The target is a bacterial toxin: MTRIIVKELIWDRVNLEHIKKHNVSKEEAEEAKNFILHWKTHTKRYLVVSRVGSRLISMVLNRKSTGKYYPVTARDSGKNERRRAYDKEKKQNS

The starting binder is a nanobody, numbered sequentially along its chain: QVQLVETGGGLVQPGGSLRLSCTASGFNVIGSRMYWVRQAPGKGLEWLSEITARIGSTSYADSVKGRFTISRDNAKNTLYLQMNSLQPDDTAVYFCAKKDFDSSRGGKPYFYWGQGTQVTVSS

This is the structural model for those sequences.
């Protein structure tokens, strides 16, 4: 499991429209940089799961350079992603 | 329900130190972006320090950088502000704040506030 630090999200018209379709604001996606879980899904591609308010958000990131990531999409987390996030939060709080 | 309660304020001589505490309930401090903010008499709000959720990256206003330190204790669900080298200009009511997001209103950010604790720096 590769550790990553997201310093900057790169935005354009395309990815802003993609997250809007999932009712995720740019500001929510920016907060999602502070994730609970992450894993590599493909070369230079990662999934992060983040708590943003009462919401769990899954965000797919393409690494462009050190610390700089392009959000491909952001959405409410699915069932298995939510379960894993809840389990991780319990361990961090104990 | 979200509550924030600040304690630790008081009267201190110039050059002295105080540690403020903000005890949280209804949420976990590790999971939220948290702030310290002050309001001096007759002045607006001054945002002093911030700690990010999870990673815990910190930042400070220039007026307090090097003198104040934000931290948290996740087991006690408490945010702290260590204030050193206090001067009369630091006299204010100090608040902690929690950033949240209203998903029903397009992810609009808003803040929960404590009631504040008075810090008075006077000889």
């Amino acid at each position: 499991m590769t550790r990553i630090i997201v310093k900057e999200l790169i935005w354009d018209r395309v990815n802003l429209e993609h997250i809007k379709k999932h009712n995720v604001s740019k500001e929510e996606a920016e907060e999602a940089k502070n994730f609970i879980l992450h894993w590599k899904t493909h070369t230079k591609r990662y999934l992060v799961v983040s708590r943003v308010g009462s919401r769990l958000i899954s965000m797919v990131l393409n690494r462009k350079s050190t610390g700089k990531y392009y959000p491909v999409t952001a959405r409410d987390s699915g069932k298995n992603e939510r379960r894993r996030a809840y389990d991780k939060e319990k361990k961090q709080n104990s | 329900q979200v509550q924030l309660v600040e304690t630790g304020g008081g009267l201190v001589q110039p050059g002295g130190s105080l540690r403020l505490s903000c005890t949280a309930s209804g949420f976990n401090v590790i999971g939220s972006r948290m702030y310290w903010v002050r309001q001096a008499p007759g002045k607006g709000l001054e945002w002093l320090s911030e700690i990010t959720a999870r990673i815990g990256s910190t930042s400070y206003a220039d007026s307090v950088k090097g003198r104040f330190t934000i931290s948290r204790d996740n087991a006690k669900n408490t945010l702290y502000l260590q204030m050193n080298s206090l001067q009369p200009d630091d006299t204010a009511v100090y608040f902690c704040a929690k950033k949240d997001f209203d998903s029903s209103r397009g992810g609009k950010p808003y803040f929960y506030w404590g009631q504040g604790t008075q810090v008075t720096v006077s000889s």

All structures here are computer models, and all effects on binding are predicted from them rather than measured.

Problem: Binder R54, in CDR2, rests against target N34, forms a salt bridge with E89 and hydrogen-bonds to Q92. Does R54K give the toxin a stronger partner?

Solution: No, a weaker one is predicted, and the starting design remains the incumbent, or best so far. The variant has no reliable bound arrangement. Lysine keeps the charge, so positive charge alone seems insufficient here.

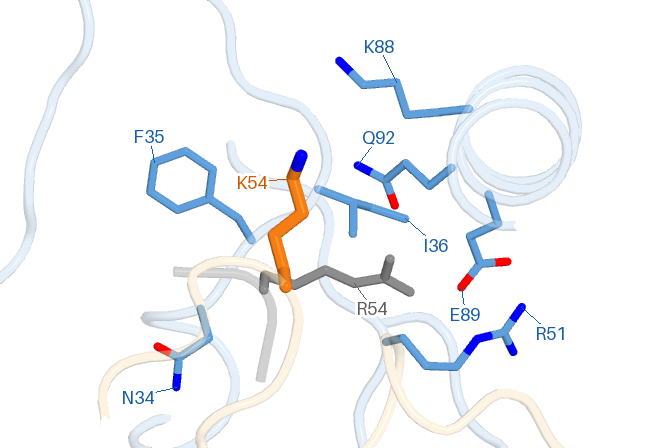
Binder R54K is shown near target N34, E89 and Q92, with the old side chain gray, the new one orange and target residues blue. The close-ups each come from a single predicted structure, whose polar contacts are dashed; some don't hold up in repeat predictions, and the text doesn't count them.

Problem: Binder D100, in CDR3, grazes target G53 and S54. What does D100T do to binding?

Solution: It leaves predicted binding about the same, so the incumbent stays. Threonine brushes only target G53, and the aspartate's charge probably contributes little.

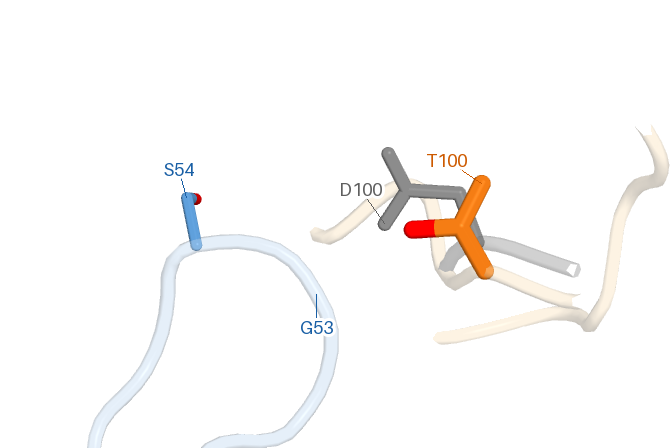
Binder D100T is shown beside target G53 and S54.

Problem: Binder I55, in CDR2, lightly touches target K33 and N34. What does I55Q do to affinity?

Solution: It raises predicted affinity and is carried forward. Glutamine keeps both light contacts and also reaches target F35. A longer side chain with a polar tip may better suit this partly polar stretch.

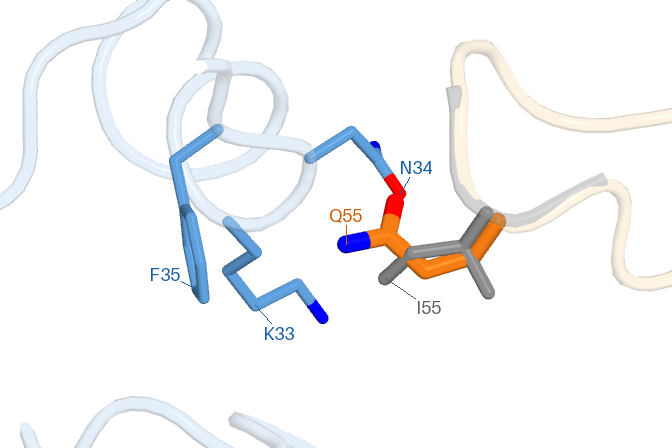
Binder I55Q is shown with target K33, N34 and F35.

Problem: In CDR3, binder S103 lies against target R55, while binder G107 skims target S25 and E28. Do S103W and G107D together make a stronger partner than the incumbent?

Solution: No, a far weaker one is predicted, and both are dropped. No dependable complex emerges. Tryptophan's bulk or an aspartate near acidic target E28 could be responsible, but this step cannot separate them.

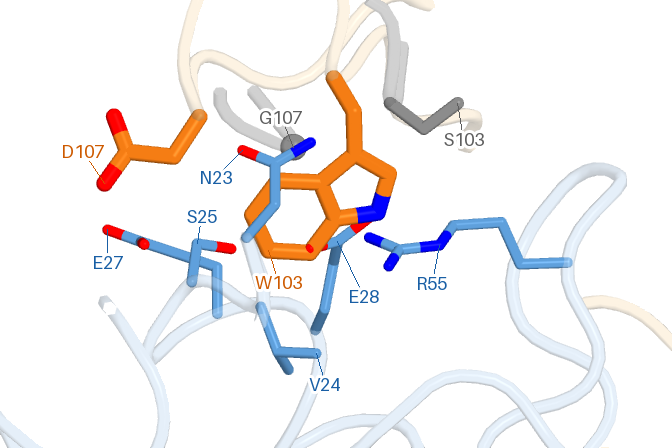
Binder S103W and G107D are laid onto the earlier design's pose near target S25, E28 and R55.

Problem: Binder N28, in CDR1, contacts target N93, and binder R54 engages target N34, E89 and Q92. How do N28Y and R54L affect binding?

Solution: They impair modelled binding and are not kept. Tyrosine still meets target N93, leucine settles against target F35 and I36, and binder D100 now presses on target G53. Losing arginine's polar bonds may outweigh the new packing, though neither mutation is tested alone.

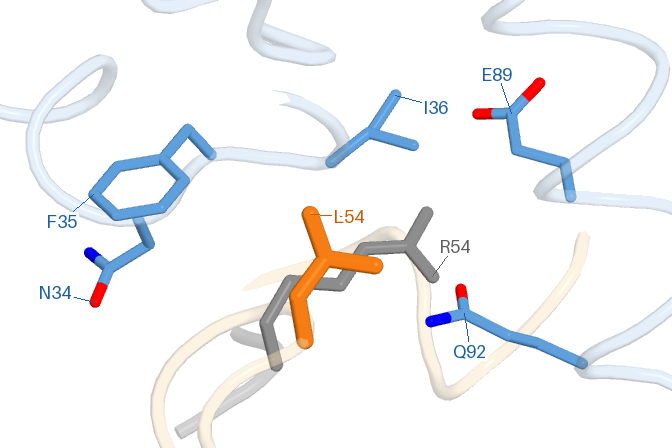
Binder R54L is shown among target N34, F35, I36, E89 and Q92.

Problem: Binder Q55 sits at the fringe of target K33, N34 and F35. What happens to affinity with Q55T?

Solution: Predicted affinity falls, so glutamine stays. Threonine hydrogen-bonds to target N34, binder R54 packs against target E89, and the backbone of binder S103 bonds to target N23. These gains do not explain the decline.

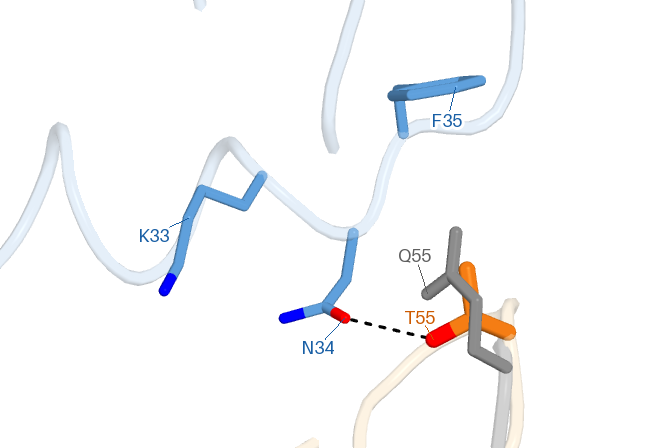
Binder Q55T is shown next to target K33, N34 and F35.

Problem: Q55D puts an acid in place of the binder glutamine that brushes target K33, N34 and F35. Is the result a stronger partner?

Solution: No, it is predicted to be weaker, and the incumbent stands. Aspartate grazes only target N34, although the backbone of binder S103 gains a hydrogen bond to target N23. Shorter reach, shared with threonine, is a plausible cause.

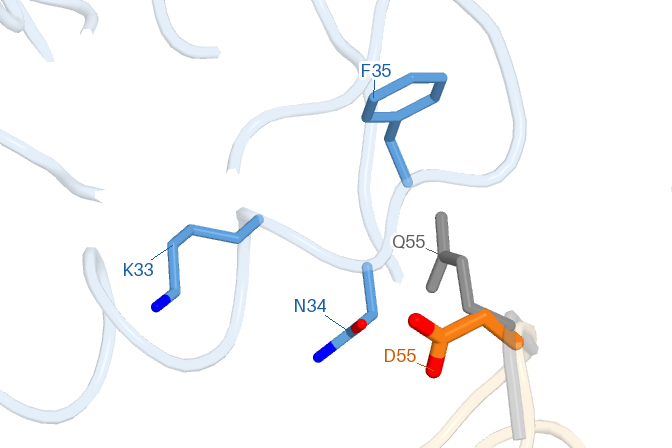
Binder Q55D is shown alongside target K33, N34 and F35.

Problem: Binder T52, in CDR2, makes slight contact with target N34, as binder G107 does with target S25 and E28. What do T52N and G107Q do to binding?

Solution: They greatly impair predicted binding and are discarded. The binder cannot be placed with confidence. One possibility is that position 107 has no room for a side chain, but T52N may contribute too.

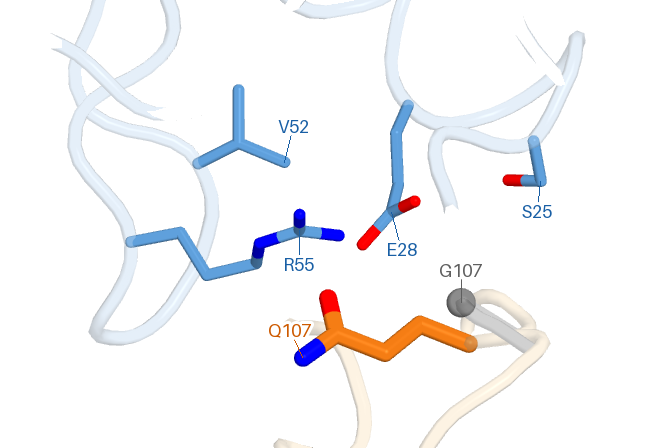
Binder G107Q is shown near target S25, E28, V52 and R55.

Problem: Binder F101, in CDR3, nestles against target E27, E28, E31 and V52, while binder G106 just reaches target S25. How does affinity respond to F101H with G106S?

Solution: Computed affinity drops sharply, and the incumbent stays. The new contacts are too uncertain to read. Histidine may cover the valine and the glutamates' carbon stems less well than phenylalanine, though its effect is not isolated.

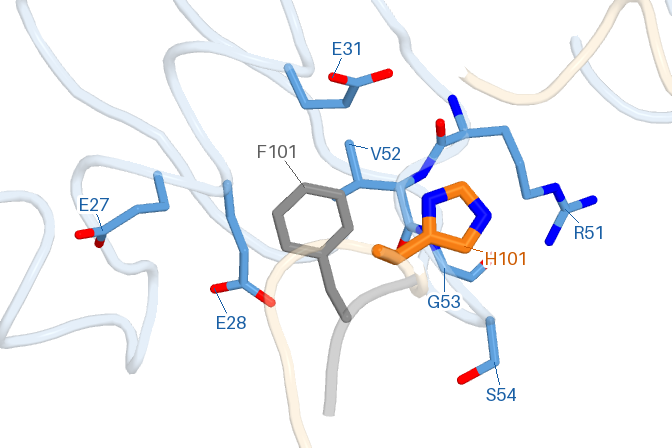
Binder F101H is laid onto the earlier design's pose beside target E27, E28, E31 and V52.

Problem: Binder G106 has only a glancing contact with target S25. Does G106P give the toxin a stronger partner?

Solution: Yes, a far stronger one is predicted, and G106P joins I55Q in the incumbent. Proline packs against target V24 and S25, and the backbone of binder G107 hydrogen-bonds to target E28. Binder S103 loses its packing against target R55, while binder R105 comes close to that like charge. Proline probably repays these costs by adding surface and holding CDR3 in a suitable shape.

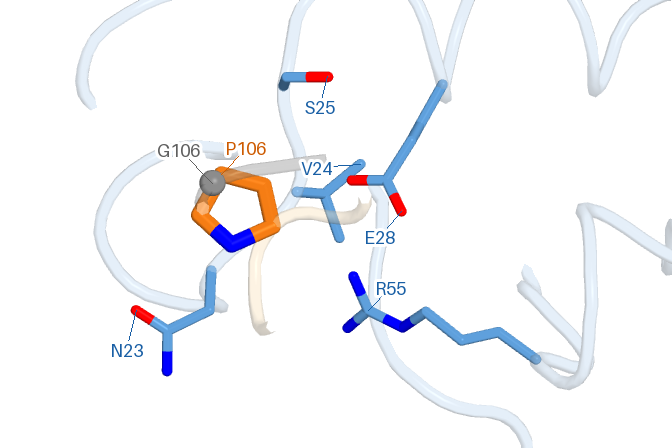
Binder G106P is shown with target V24, S25, E28 and R55.

Problem: Binder R54 now leans on target I36 and bonds to E89 and Q92, while binder Q55 skims target I5, K33, N34 and F35. What do R54M and Q55Y do to binding?

Solution: They leave modelled binding essentially unchanged and are not adopted. Methionine lies along target N34, F35 and I36, and tyrosine meets target I5. Added packing may offset the lost polar bonds.

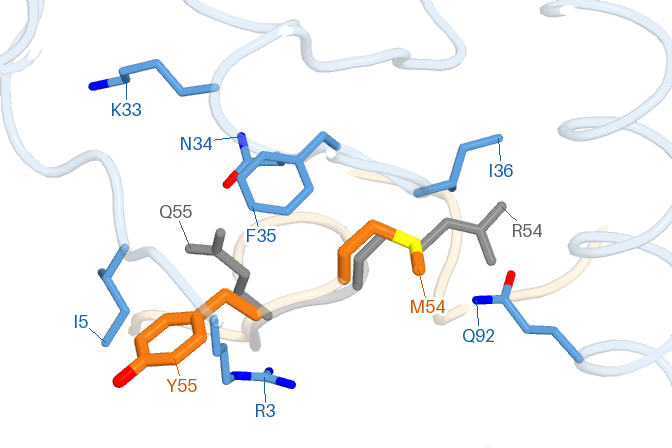
Binder R54M and Q55Y are shown near target I5, N34, F35 and I36.

Problem: R54S shortens the binder arginine that contacts target I36, E89 and Q92. What does it do to affinity?

Solution: It lowers predicted affinity, so arginine stays. Serine keeps the contact with target I36 but loses the salt bridge and hydrogen bond, apparently offering nothing in exchange.

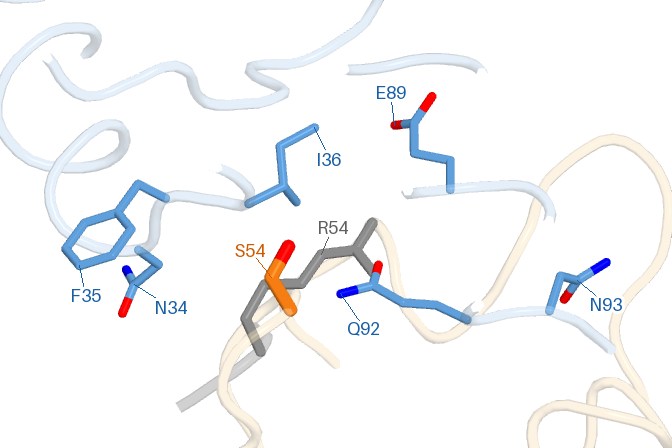
Binder R54S is shown with target I36, E89 and Q92.

Problem: Binder R54 engages target I36, E89 and Q92, and binder R105, in CDR3, rests against the similarly charged target R55. Do R54E and R105Q make a stronger partner?

Solution: No, a roughly equivalent one is predicted, and the incumbent holds. Glutamate packs along target N34, F35 and I36 and hydrogen-bonds to Q92. Glutamine touches target R55 without the repulsion. The salt bridge to target E89 looks replaceable, although opposing effects of the two mutations could be cancelling.

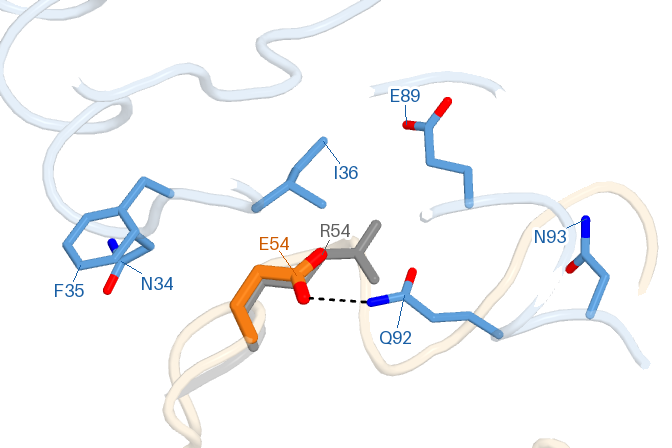
Binder R54E is shown among target N34, F35, I36, E89 and Q92.

Problem: Binder Q55 lightly contacts target I5, K33, N34 and F35. How does Q55N affect binding?

Solution: It severely impairs predicted binding and is rejected. Asparagine brushes only target K33 and N34, though binder K99 gains a salt bridge to target E31. Since the amide is retained, glutamine's extra length toward target I5 and F35 probably matters.

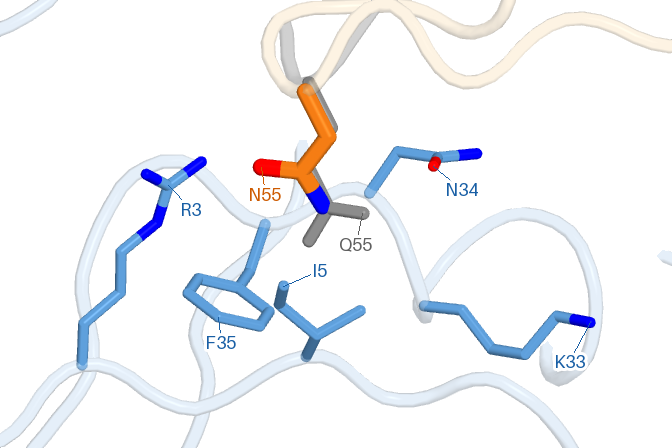
Binder Q55N is shown near target I5, K33, N34 and F35.

Problem: Binder G107 hydrogen-bonds through its backbone to target E28. What does G107Y do to affinity?

Solution: It lowers expected affinity steeply, and glycine stays. No trustworthy bound arrangement is found. With the backbone so near the target, a side chain may crowd the interface or distort the loop, which also fits the steps containing G107D and G107Q.

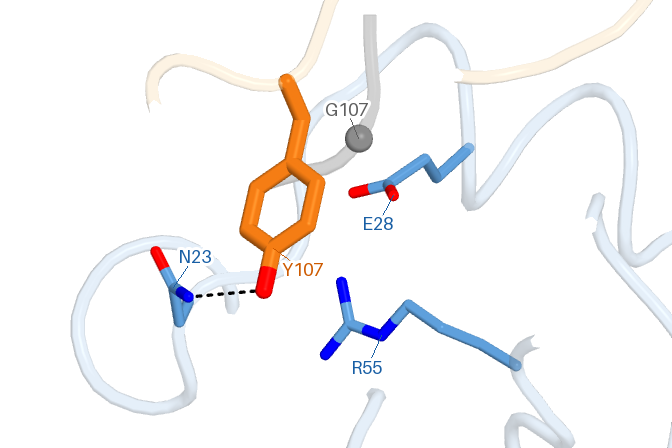
Binder G107Y is shown beside target N23, E28 and R55.

Problem: Binder N28 now only grazes target N93, while binder F101 sits against target E27, E28, E31 and V52. Do N28T and F101W yield a stronger partner?

Solution: No, a much weaker one is predicted, and neither is kept. Threonine packs against target N93, and tryptophan touches the same residues as phenylalanine. The contacts do not account for the loss, though the larger ring may fit less comfortably.

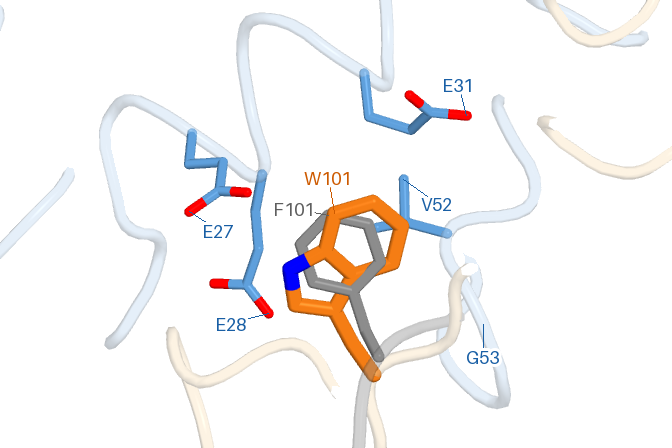
Binder F101W is shown with target E27, E28, E31 and V52.

Problem: F101Y adds a hydroxyl to the binder ring facing target E27, E28, E31 and V52. What does it do to binding?

Solution: It greatly impairs computed binding, so phenylalanine remains. The variant has no well-defined placement. Together with the histidine and tryptophan variants, this suggests a site sensitive to both ring size and polarity.

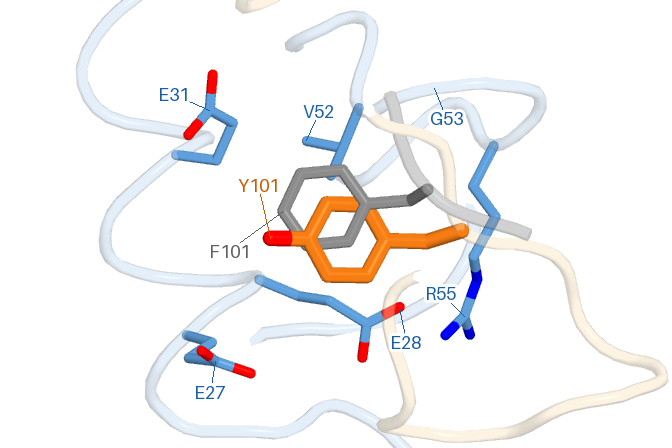
Binder F101Y is shown near target E27, E28, E31 and V52.

Problem: Binder R54 contacts target I36, E89 and Q92, and binder Q55 brushes target I5, K33, N34 and F35. What do R54K and Q55T together do to affinity?

Solution: They lower predicted affinity by a wide margin, and the incumbent stands. The model gives no reliable contacts. Each mutation is unfavorable alone in an earlier step, and neither appears to rescue the other.

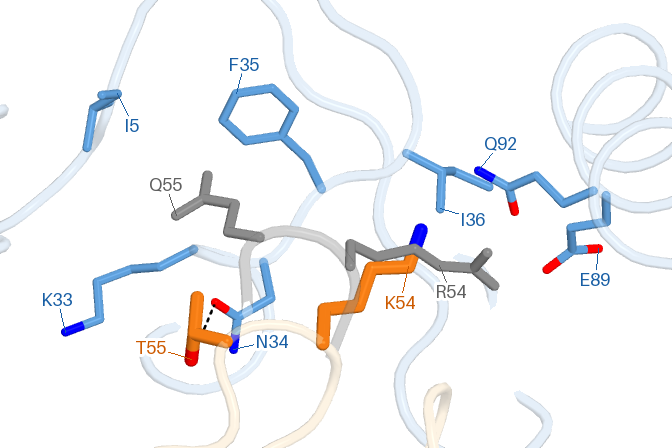
Binder R54K and Q55T are shown with target I5, N34, F35, I36, E89 and Q92.

Problem: Binder R33, in CDR1, forms a salt bridge with target E31. Binder R54 forms another with target E89 and also contacts I36 and Q92. Do R33T and R54N give the toxin a stronger partner?

Solution: Yes, a stronger one is predicted, and both enter the incumbent. Threonine hydrogen-bonds to target E31 and N34. Asparagine bonds to target Q92 and the backbone of N34 while packing against F35 and I36. Binder Q55 now rests on target F35, and binder K99 forms a salt bridge with target E31. Shorter polar side chains may let the loops sit closer, but the credit belongs to the pair.

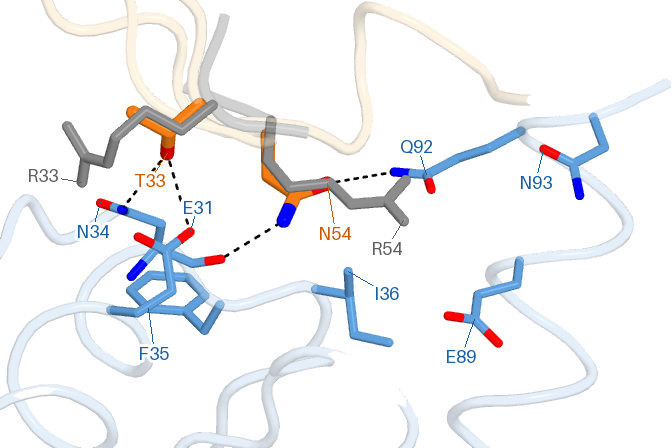
Binder R33T and R54N are shown among target E31, N34, F35, I36 and Q92.

The best design overall, predicted to bind far better than the start, carries R33T, R54N, I55Q and G106P: QVQLVETGGGLVQPGGSLRLSCTASGFNVIGSTMYWVRQAPGKGLEWLSEITANQGSTSYADSVKGRFTISRDNAKNTLYLQMNSLQPDDTAVYFCAKKDFDSSRPGKPYFYWGQGTQVTVSS

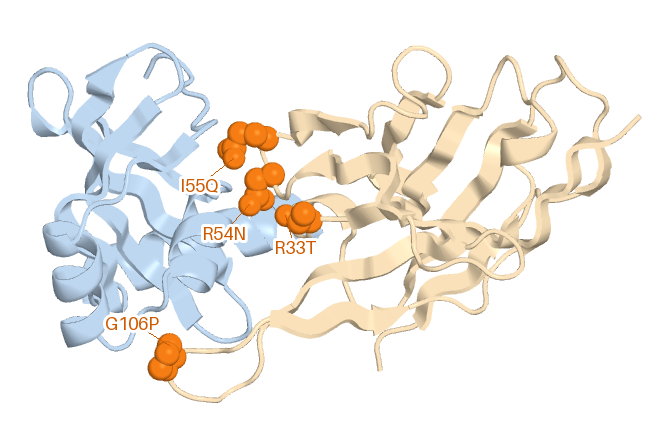
The whole final complex is shown with the target pale blue, the binder pale orange and the side chains that differ from the start as orange spheres.

In the binder's CDR3, the predictions favor phenylalanine at 101 against target E27, E28, E31 and V52, proline at 106 against target V24 and S25, and glycine at 107 with its backbone bonded to target E28. In CDR1 and CDR2, they favor compact hydrogen-bonding residues, threonine at 33 together with asparagine at 54, plus a glutamine at 55 long enough to reach target I5 and F35. Salt bridges from binder K99 to target E31 and from binder R105 to target D76 support the modelled interface.

On the binder, the predictions argue against other rings at 101, side chains at 107, shorter polar residues at 55, and lysine or serine at 54. For this toxin they seem to reward close fit and well-placed hydrogen bonds more than the preservation of any particular salt bridge.